The target was a phage tail protein from Vibrio splendidus, and the sequence shown may be one domain of it.

Target sequence: MAVITIAGEQLIARKQQAKQPLVIREFVLAYVPNLDPLIPPRRDQSLPTSGQIVFRSAPTRSACVNGNEVVYSLILDNTVGNFQFNWLGLVSEEGVLISANHMVVQS

Starting binder, 94 residues: QKIKGKKLKFEDDDDDGFTILGIYLIELYDDDDYNAYATLYIEAEYKGKKYTFKTTVYDKSPYFIAVLNFKDENGNIIIKVLMLSKEFLEKLKQ

Predicted starting complex, target first:
Amino acid sequence: MAVITIAGEQLIARKQQAKQPLVIREFVLAYVPNLDPLIPPRRDQSLPTSGQIVFRSAPTRSACVNGNEVVYSLILDNTVGNFQFNWLGLVSEEGVLISANHMVVQS
Amino acid sequence: QKIKGKKLKFEDDDDDGFTILGIYLIELYDDDDYNAYATLYIEAEYKGKKYTFKTTVYDKSPYFIAVLNFKDENGNIIIKVLMLSKEFLEKLKQ
């Protein structure tokens, strides 16, 4: 279950007022112990702890859809190693956590 | 169960062979503490193979995040994050 954070919402509003684009710097993947994927993330959260973060990378691609929708892509091949994650977030170029997503553990 | 939806057309469909074939609203939930959820059924094609997803998005933000994660035929992990406008979600409700 995914949310836009309060900080993300505020950043989007500032970008719109300044007529500047929203730019995503990275995906953050984490393993958060005892995470229930059916409970939505808190909108006031920050990044998981550094010990919980298992992977960070710039998006592999982004593409505009219908002028108003965007797709951000991350592609991980076998060279990135073996890890589990149940949390995903997008971080802006300003370092703002824009969104958070709880998911069933992935490998 | 009644499925409502629209096919999204990418203006730029040459990136990595990913196409959204359709997004369908299959469930709405709203409770007394201002939580509103929409459950989406999403059909996509990636490099000639079809994938389907069921994901839940929050109805109370200016953008809605749908996370699609799957493995391709080579075992690569593919994560697609859709940032959907509120206008798009409202059209699905109609």

Nothing here was measured: the structures were computed, and the effect of each sequence change was inferred from how a structure prediction model judged the interface.

The starting binder served as the first reference. The first variant carried two edits, L21→T and I65→L. L21, in the binder's second strand, had no steady contact with the target. I65, in its fifth strand, packed on the target's A2, I4 and S99. Judged against the reference, the variant's predicted hold on the target was neither firmer nor looser, so the reference stayed as it was. L65 packed on the same three residues, probably because leucine and isoleucine are greasy side chains of the same size.

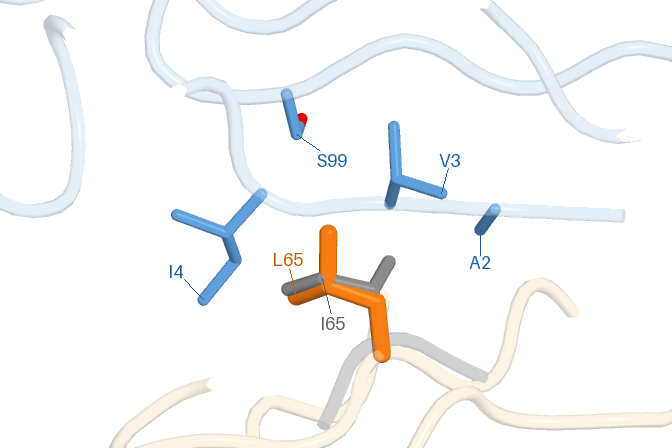
Close-up of I65→L, with the old side chain in gray, the new one in orange and the target's A2, V3, I4 and S99 in blue. Throughout, dashed lines are the polar contacts of just the one model drawn; the text follows the consensus of the predictions, so the two can differ.

Next came F10→M with D16→V, both in binder loops. F10 packed on the target's V65 and V71, while D16 only grazed R61. Together the edits were predicted to leave binding to the target unchanged, and neither was kept. M10 still packed on V65 but lost V71, and V16 had no steady contact. Nearby, E11 lost its contacts with N66 and G67, while K71 gained a hydrogen bond to the backbone of S107. Methionine is also greasy, which may be why the swap at 10 was tolerated.

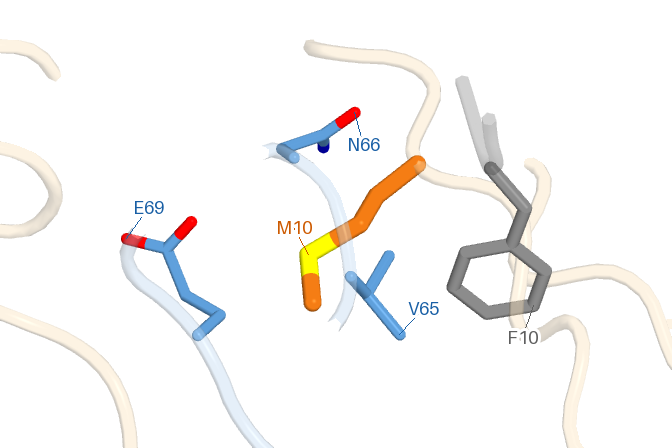
Close-up of F10→M, with the old binder laid onto the new pose and the target's V65, N66 and E69 drawn.

The third variant changed two neighbors in the loop before strand 5, S61→T and P62→S. S61 made only slight contact with the target's I4, and P62 packed on E9. When the pair was introduced, the complex with the target was predicted to be tighter, and both edits were carried into the new reference. T61 packed on I4 and R43. S62 made two hydrogen bonds to E9, one from its backbone and one from its side chain. A likely reason is that serine's hydroxyl gave the acidic E9 a polar partner that proline's side chain could not. The edits arrived together, so their shares are unknown.

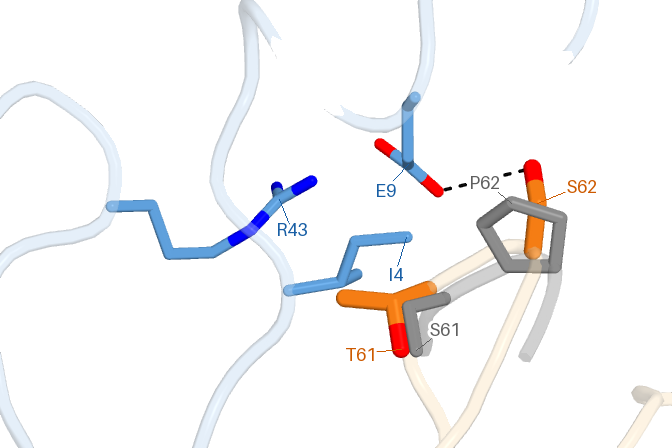
Close-up of S61→T and P62→S, with the target's I4, E9 and R43 drawn.

On that reference, the next variant made D12→Y in strand 1 and M83→F in strand 6. D12 packed on the target's V65. M83 shared a backbone hydrogen bond with V70. In terms of binding the target, the two edits presumably made the binder superior to the reference, and both were carried forward. Y12 packed on A63, V65 and V71. F83 kept the backbone bond and packed on Y72, L90 and I98. The likely gain was greasy, aromatic surface against a largely greasy part of the target, though the contacts do not say which edit mattered more.

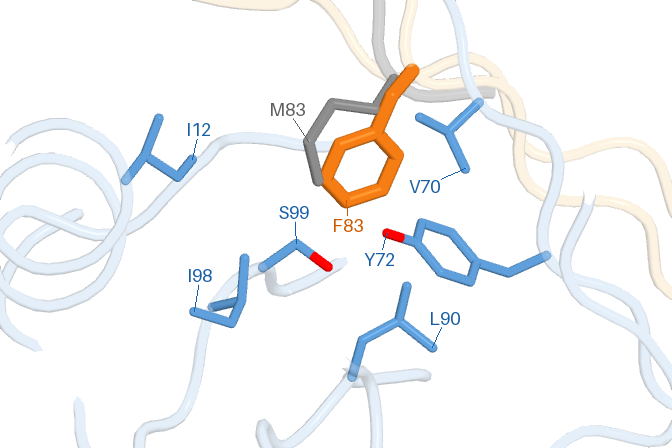
Close-up of M83→F, with the target's I12, V70, Y72, L90, I98 and S99 drawn.

The following variant put the earlier residues back at both of those positions, Y12→D and F83→M, and added N69→P in strand 5. N69 had been hydrogen bonded to the target's Q106. Judged against the reference, this variant's predicted hold on the target was looser, and the reference stood. D12 had no steady contact, P69 only brushed Q106, and M83 packed on L22 and Y72 but no longer on L90 or I98. Losing two aromatic contact surfaces at once probably contributed, but the proline could have done harm too.

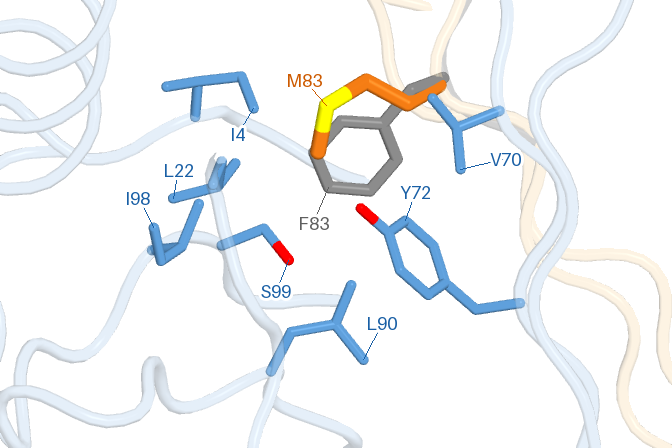
Close-up of F83→M, with the target's I4, L22, V70, Y72, L90, I98 and S99 drawn.

T61→A and L82→K were tried next. T61 lightly touched the target's I4, E9 and R43, and L82, in strand 6, packed on V71. The pair was predicted to weaken binding to the target by a wide margin, and neither edit was kept. A61 kept only a slight contact with E9. K82 still packed on V71, so that contact alone does not explain the large drop. S62 also lost its side-chain hydrogen bond to E9, and F10 lost V65. One plausible factor is that lysine set a charge beside a greasy valine.

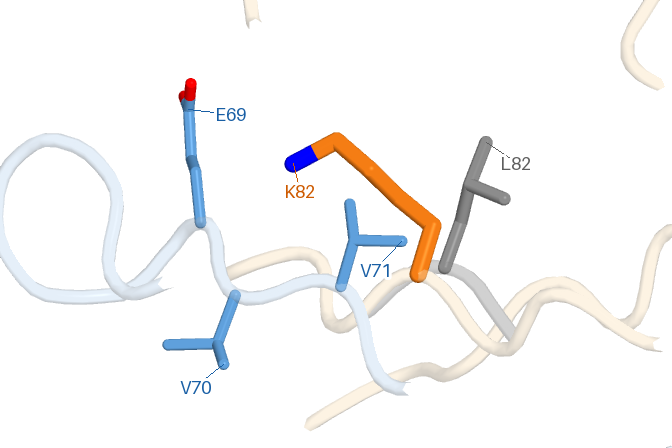
Close-up of L82→K, with the target's E69, V70 and V71 drawn.

Another variant combined F10→G, I79→L and F83→Y. In the reference, F10 packed on the target's V65 and E69, I79 in strand 6 on L74, F85 and L88, and F83 on Y72, L90 and I98. When the three were introduced, the complex with the target was predicted to be weaker, and the reference did not change. Y83 in fact held all its old partners and added a hydrogen bond to S99. L79 gained L29 but lost L88. G10 barely met V65, as expected of a residue with no side chain to pack, and that loss may have outweighed the gains.

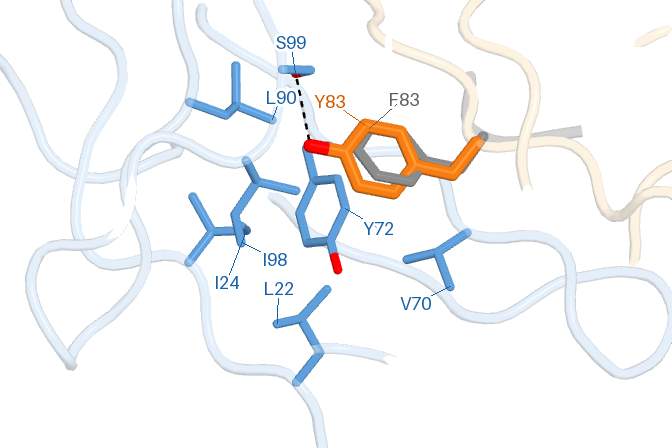
Close-up of F83→Y, with the target's L22, I24, V70, Y72, L90, I98 and S99 drawn.

Three edits came next: D16→E, K71→R and F83→H. D16 formed a salt bridge with the target's R61 and packed on I75, while K71, in strand 5, hydrogen bonded to the backbone of S107. F83 was placed as before. In terms of binding the target, the variant was presumably on par with the reference, which was retained. E16 and R71 reproduced the contacts of the residues they replaced, as their matching charges would suggest. H83 kept V70 and Y72 but lost L90 and I98. New contacts elsewhere, including one from Y63 to Q16, may have made up for this.

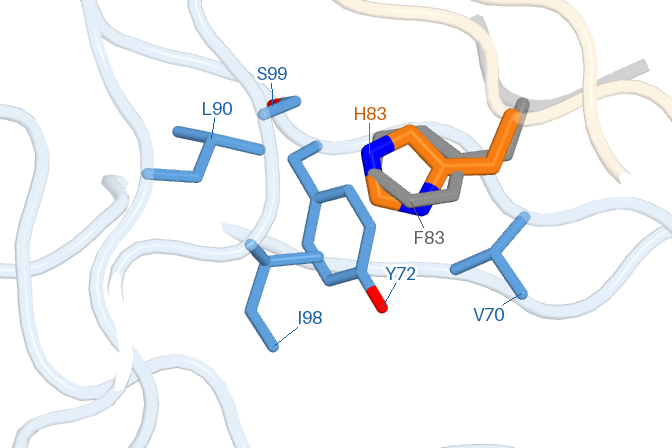
Close-up of F83→H, with the target's V70, Y72, L90, I98 and S99 drawn.

The next variant paired N69→Y with I78→V. N69 hydrogen bonded to the target's Q106, and I78, in strand 6, packed on I75. Judged against the reference, its predicted hold on the target was neither firmer nor looser, and neither edit was carried forward. Y69 packed on Q106 in place of the hydrogen bond, and V78 stayed packed on I75. Valine is only slightly smaller than isoleucine and just as greasy, which probably explains why that contact survived.

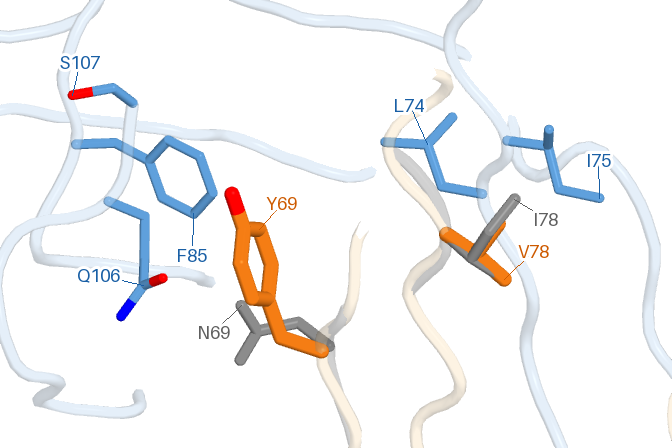
Close-up of N69→Y and I78→V, with the target's L74, I75, F85, Q106 and S107 drawn.

F10→A and K80→F followed. F10 packed on the target's V65 and E69. K80, in strand 6, packed on V71 and S73 and hydrogen bonded to S73. Together they were predicted to weaken binding to the target, so the reference held. A10 reached V65 but not E69. F80 still packed on V71 and S73, yet its side chain had no polar group to keep the hydrogen bond, a likely part of the cost. The small alanine at 10 may have added to it.

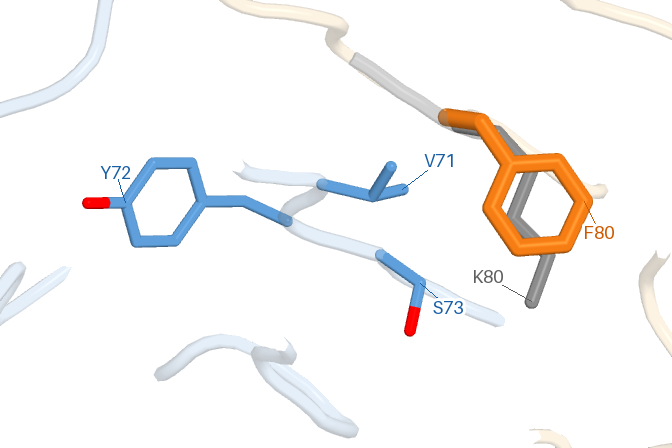
Close-up of K80→F, with the target's V71, Y72 and S73 drawn.

T61→K, V81→F and S85→F were then made together. T61 touched I4, E9 and R43 only lightly. V81, in strand 6, packed on the target's F27 and L90 and paired by backbone with Y72. S85, near the end of that strand, hydrogen bonded to E69 through both backbone and side chain. When these edits were introduced, the complex with the target was predicted to be far weaker, and none was kept. F81 gained L88 and S99. F85 lost both bonds to E69, and S62 lost both of its bonds to E9. The loss of polar partners for two acidic residues is a reasonable suspect, although K61 itself packed on E9.

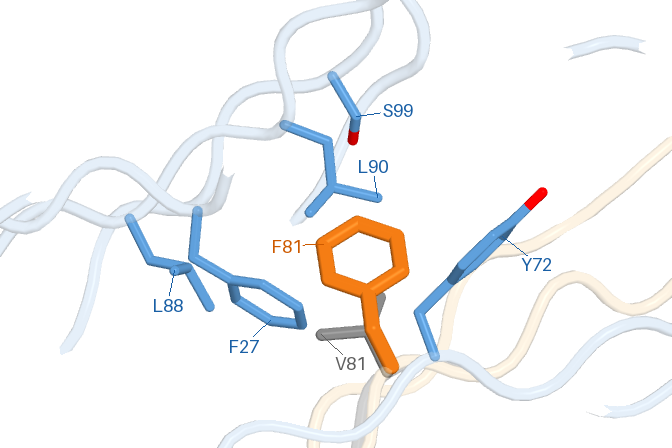
Close-up of V81→F, with the target's F27, Y72, L88, L90 and S99 drawn.

The variant after that carried I79→S and F88→V. I79 packed on the target's L74, F85 and L88 and paired by backbone with L74. F88, in the binder's helix, barely met E69. In terms of binding the target, the edits presumably made the binder inferior to the reference, which stayed in place. S79 kept only the backbone pairing, and V88 made the same faint contact as before. Serine is small and polar, so it probably could not fill the greasy site that isoleucine had occupied.

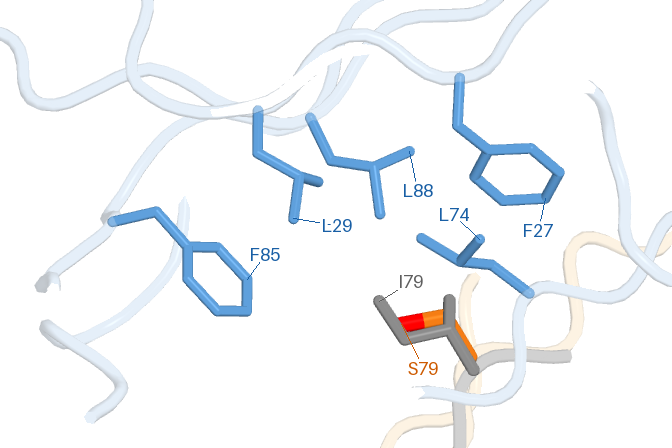
Close-up of I79→S, with the target's F27, L29, L74, F85 and L88 drawn.

Positions 12 and 83 were then edited together again, as Y12→D and F83→I. Y12 packed on the target's A63, V65 and V71, and F83 on Y72, L90 and I98. Judged against the reference, this variant's predicted hold on the target was much looser, and neither edit was carried forward. D12 only skimmed R61 and A63. I83 kept Y72 and the backbone bond to V70 but lost L90 and I98. Isoleucine is greasy but smaller than phenylalanine and not aromatic, which may explain the lost reach. How much of the drop came from position 12 cannot be told.

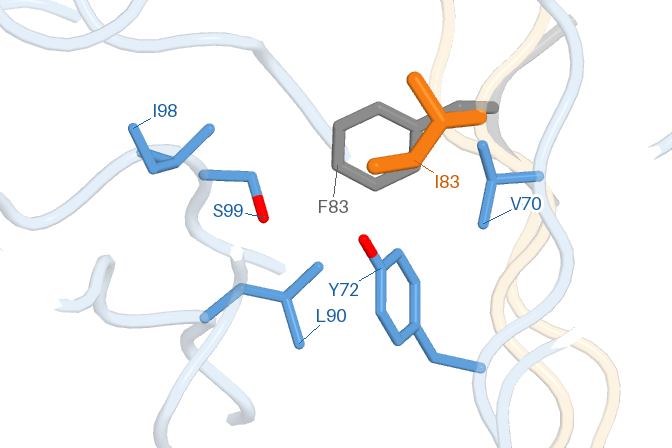
Close-up of F83→I, with the target's V70, Y72, L90, I98 and S99 drawn.

F10→L and I78→P came next. F10 packed on the target's V65 and E69, and I78 on I75. The pair was predicted to weaken binding to the target, and the reference was unchanged. L10 kept both of its partners. P78 only grazed L74 and I75, while its neighbors I79 and K80 lost L74 and V71 respectively. Proline generally fits poorly within a strand, so it is the likelier culprit, though the edits were not tested apart.

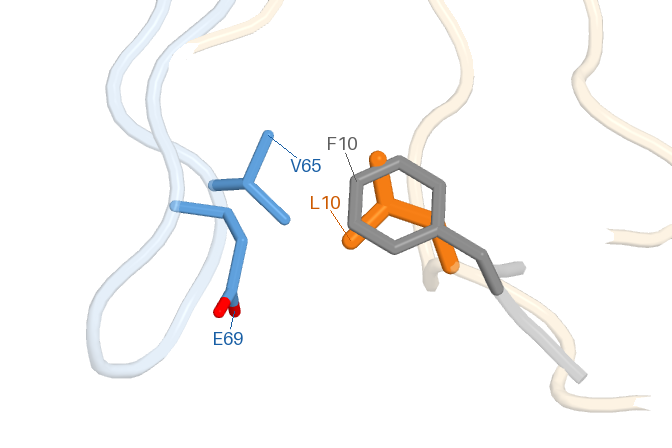
Close-up of F10→L, with the target's V65 and E69 drawn.

Another variant held Y58→P, K80→L and V81→A. Y58, in strand 4, packed on the target's V3. K80 packed on V71 and S73 with a hydrogen bond to S73, and V81 packed on F27 and L90. When the three were introduced, the complex with the target was predicted to be weaker, and none was retained. P58 still packed on V3. L80 lost S73 altogether, and A81 lost L90. Smaller or less polar side chains along strand 6 probably gave up useful contacts, but the three effects cannot be separated.

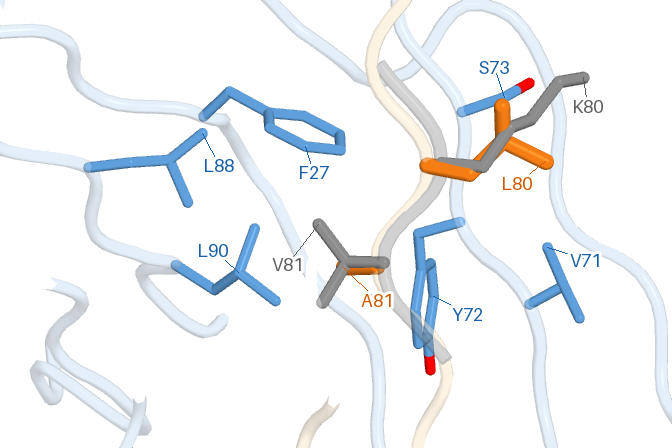
Close-up of V81→A and K80→L, with the target's F27, V71, Y72, S73, L88 and L90 drawn.

Y12→K, F83→W and F88→Y were combined next. Y12 packed on the target's A63, V65 and V71, F83 on Y72, L90 and I98, and F88 only brushed E69. In terms of binding the target, this variant was presumably inferior to the reference, which stayed as it was. W83 packed on more residues than before, adding I4, I12 and L22, and Y88 packed on E69. K12 had no steady contact. A charged lysine was probably a poor substitute for an aromatic ring over a greasy patch, and the extra contacts at 83 did not rescue the design.

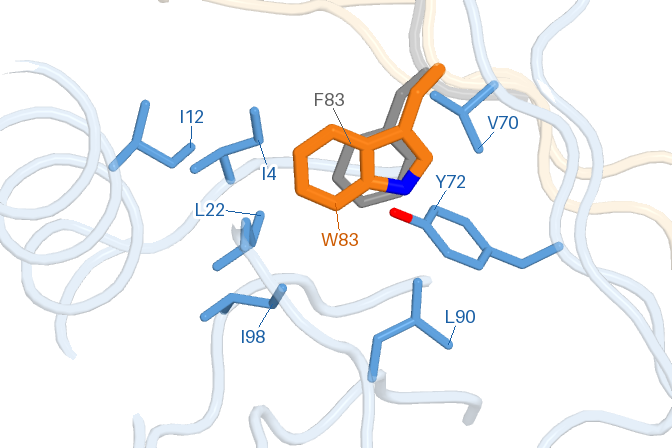
Close-up of F83→W, with the target's I4, I12, L22, V70, Y72, L90 and I98 drawn.

The next variant made A44→T in strand 3, D59→Y in a loop and I77→L in strand 6. A44 and D59 had no steady contact with the target. I77 paired by backbone with L76. Judged against the reference, its predicted hold on the target was firmer, and all three edits were carried forward. T44 and Y59 still had no steady contact. L77 kept the pairing and packed on L76 and F85, while T61 regained I4 and Y63 a hydrogen bond to Q16. Greasy packing by L77 is a plausible reason, but the edits were not separated.

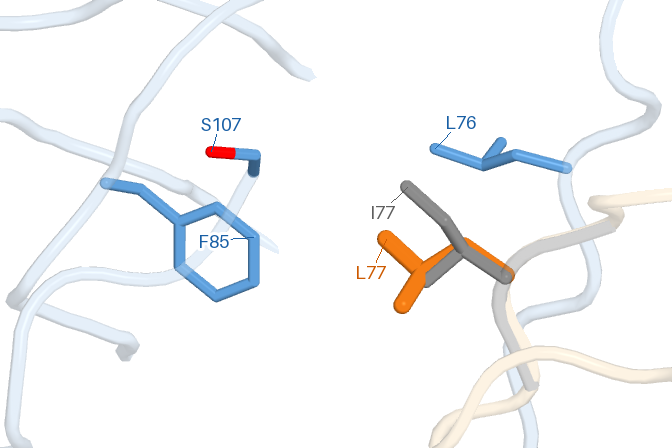
Close-up of I77→L, with the target's L76, F85 and S107 drawn.

That was the last variant and the best overall. It combined D12→Y, A44→T, D59→Y, S61→T, P62→S, I77→L and M83→F, and was predicted to bind far better than the starting binder.

Final binder: QKIKGKKLKFEYDDDDGFTILGIYLIELYDDDDYNAYATLYIETEYKGKKYTFKTTVYYKTSYFIAVLNFKDENGNLIIKVLFLSKEFLEKLKQ

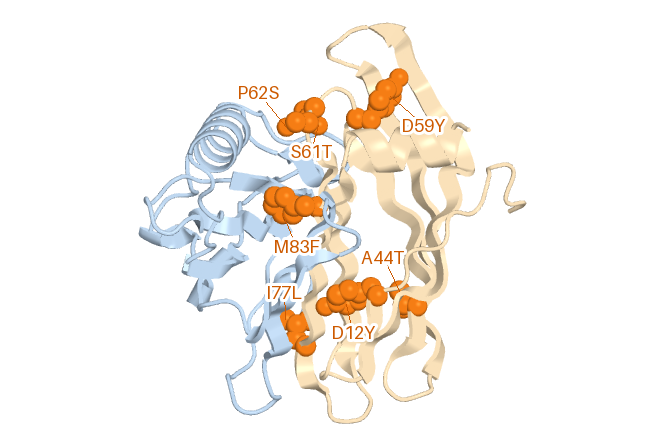
The whole final complex, with the target in pale blue, the binder in pale orange and the side chains that differ from the start as orange spheres.

What did this target want from a binder? Strand 6 carried most of the modelled interface, pairing by backbone with the target's V70, Y72, L74 and L76. The predictions favored greasy side chains at 77, 79 and 81, facing residues such as F27, L74, L88 and L90. Serine at 79 and alanine at 81 appeared only in weaker variants, as did the bulkier phenylalanine at 81. Position 83 seemed to suit an aromatic ring. Phenylalanine was in the best design and histidine was tolerated, while methionine and isoleucine fared worse, always alongside a change at 12. Tyrosine and tryptophan also came in weaker variants, but with other suspect edits.

Between these, K80 offered both packing and a hydrogen bond to S73, and both greasy replacements came in weaker variants. At 78, valine was tolerated, while proline was best avoided. At 82, leucine looked safer than lysine.

At the edges, tyrosine at 12 was favored over aspartate or lysine beside A63, V65 and V71. Position 10 called for a sizeable greasy side chain, with glycine and alanine the doubtful choices. S62 and S85 gave polar partners to the acidic E9 and E69, and are worth keeping. Acidic residues at 15 and 16 suited the basic R61, although losing the one at 16 cost nothing visible in the starting design. In strand 5, greasy I65 could become leucine without a predicted penalty, and K71 could become arginine.

Most edits were tested in company, so these remain preferences of the predictions, not proven rules.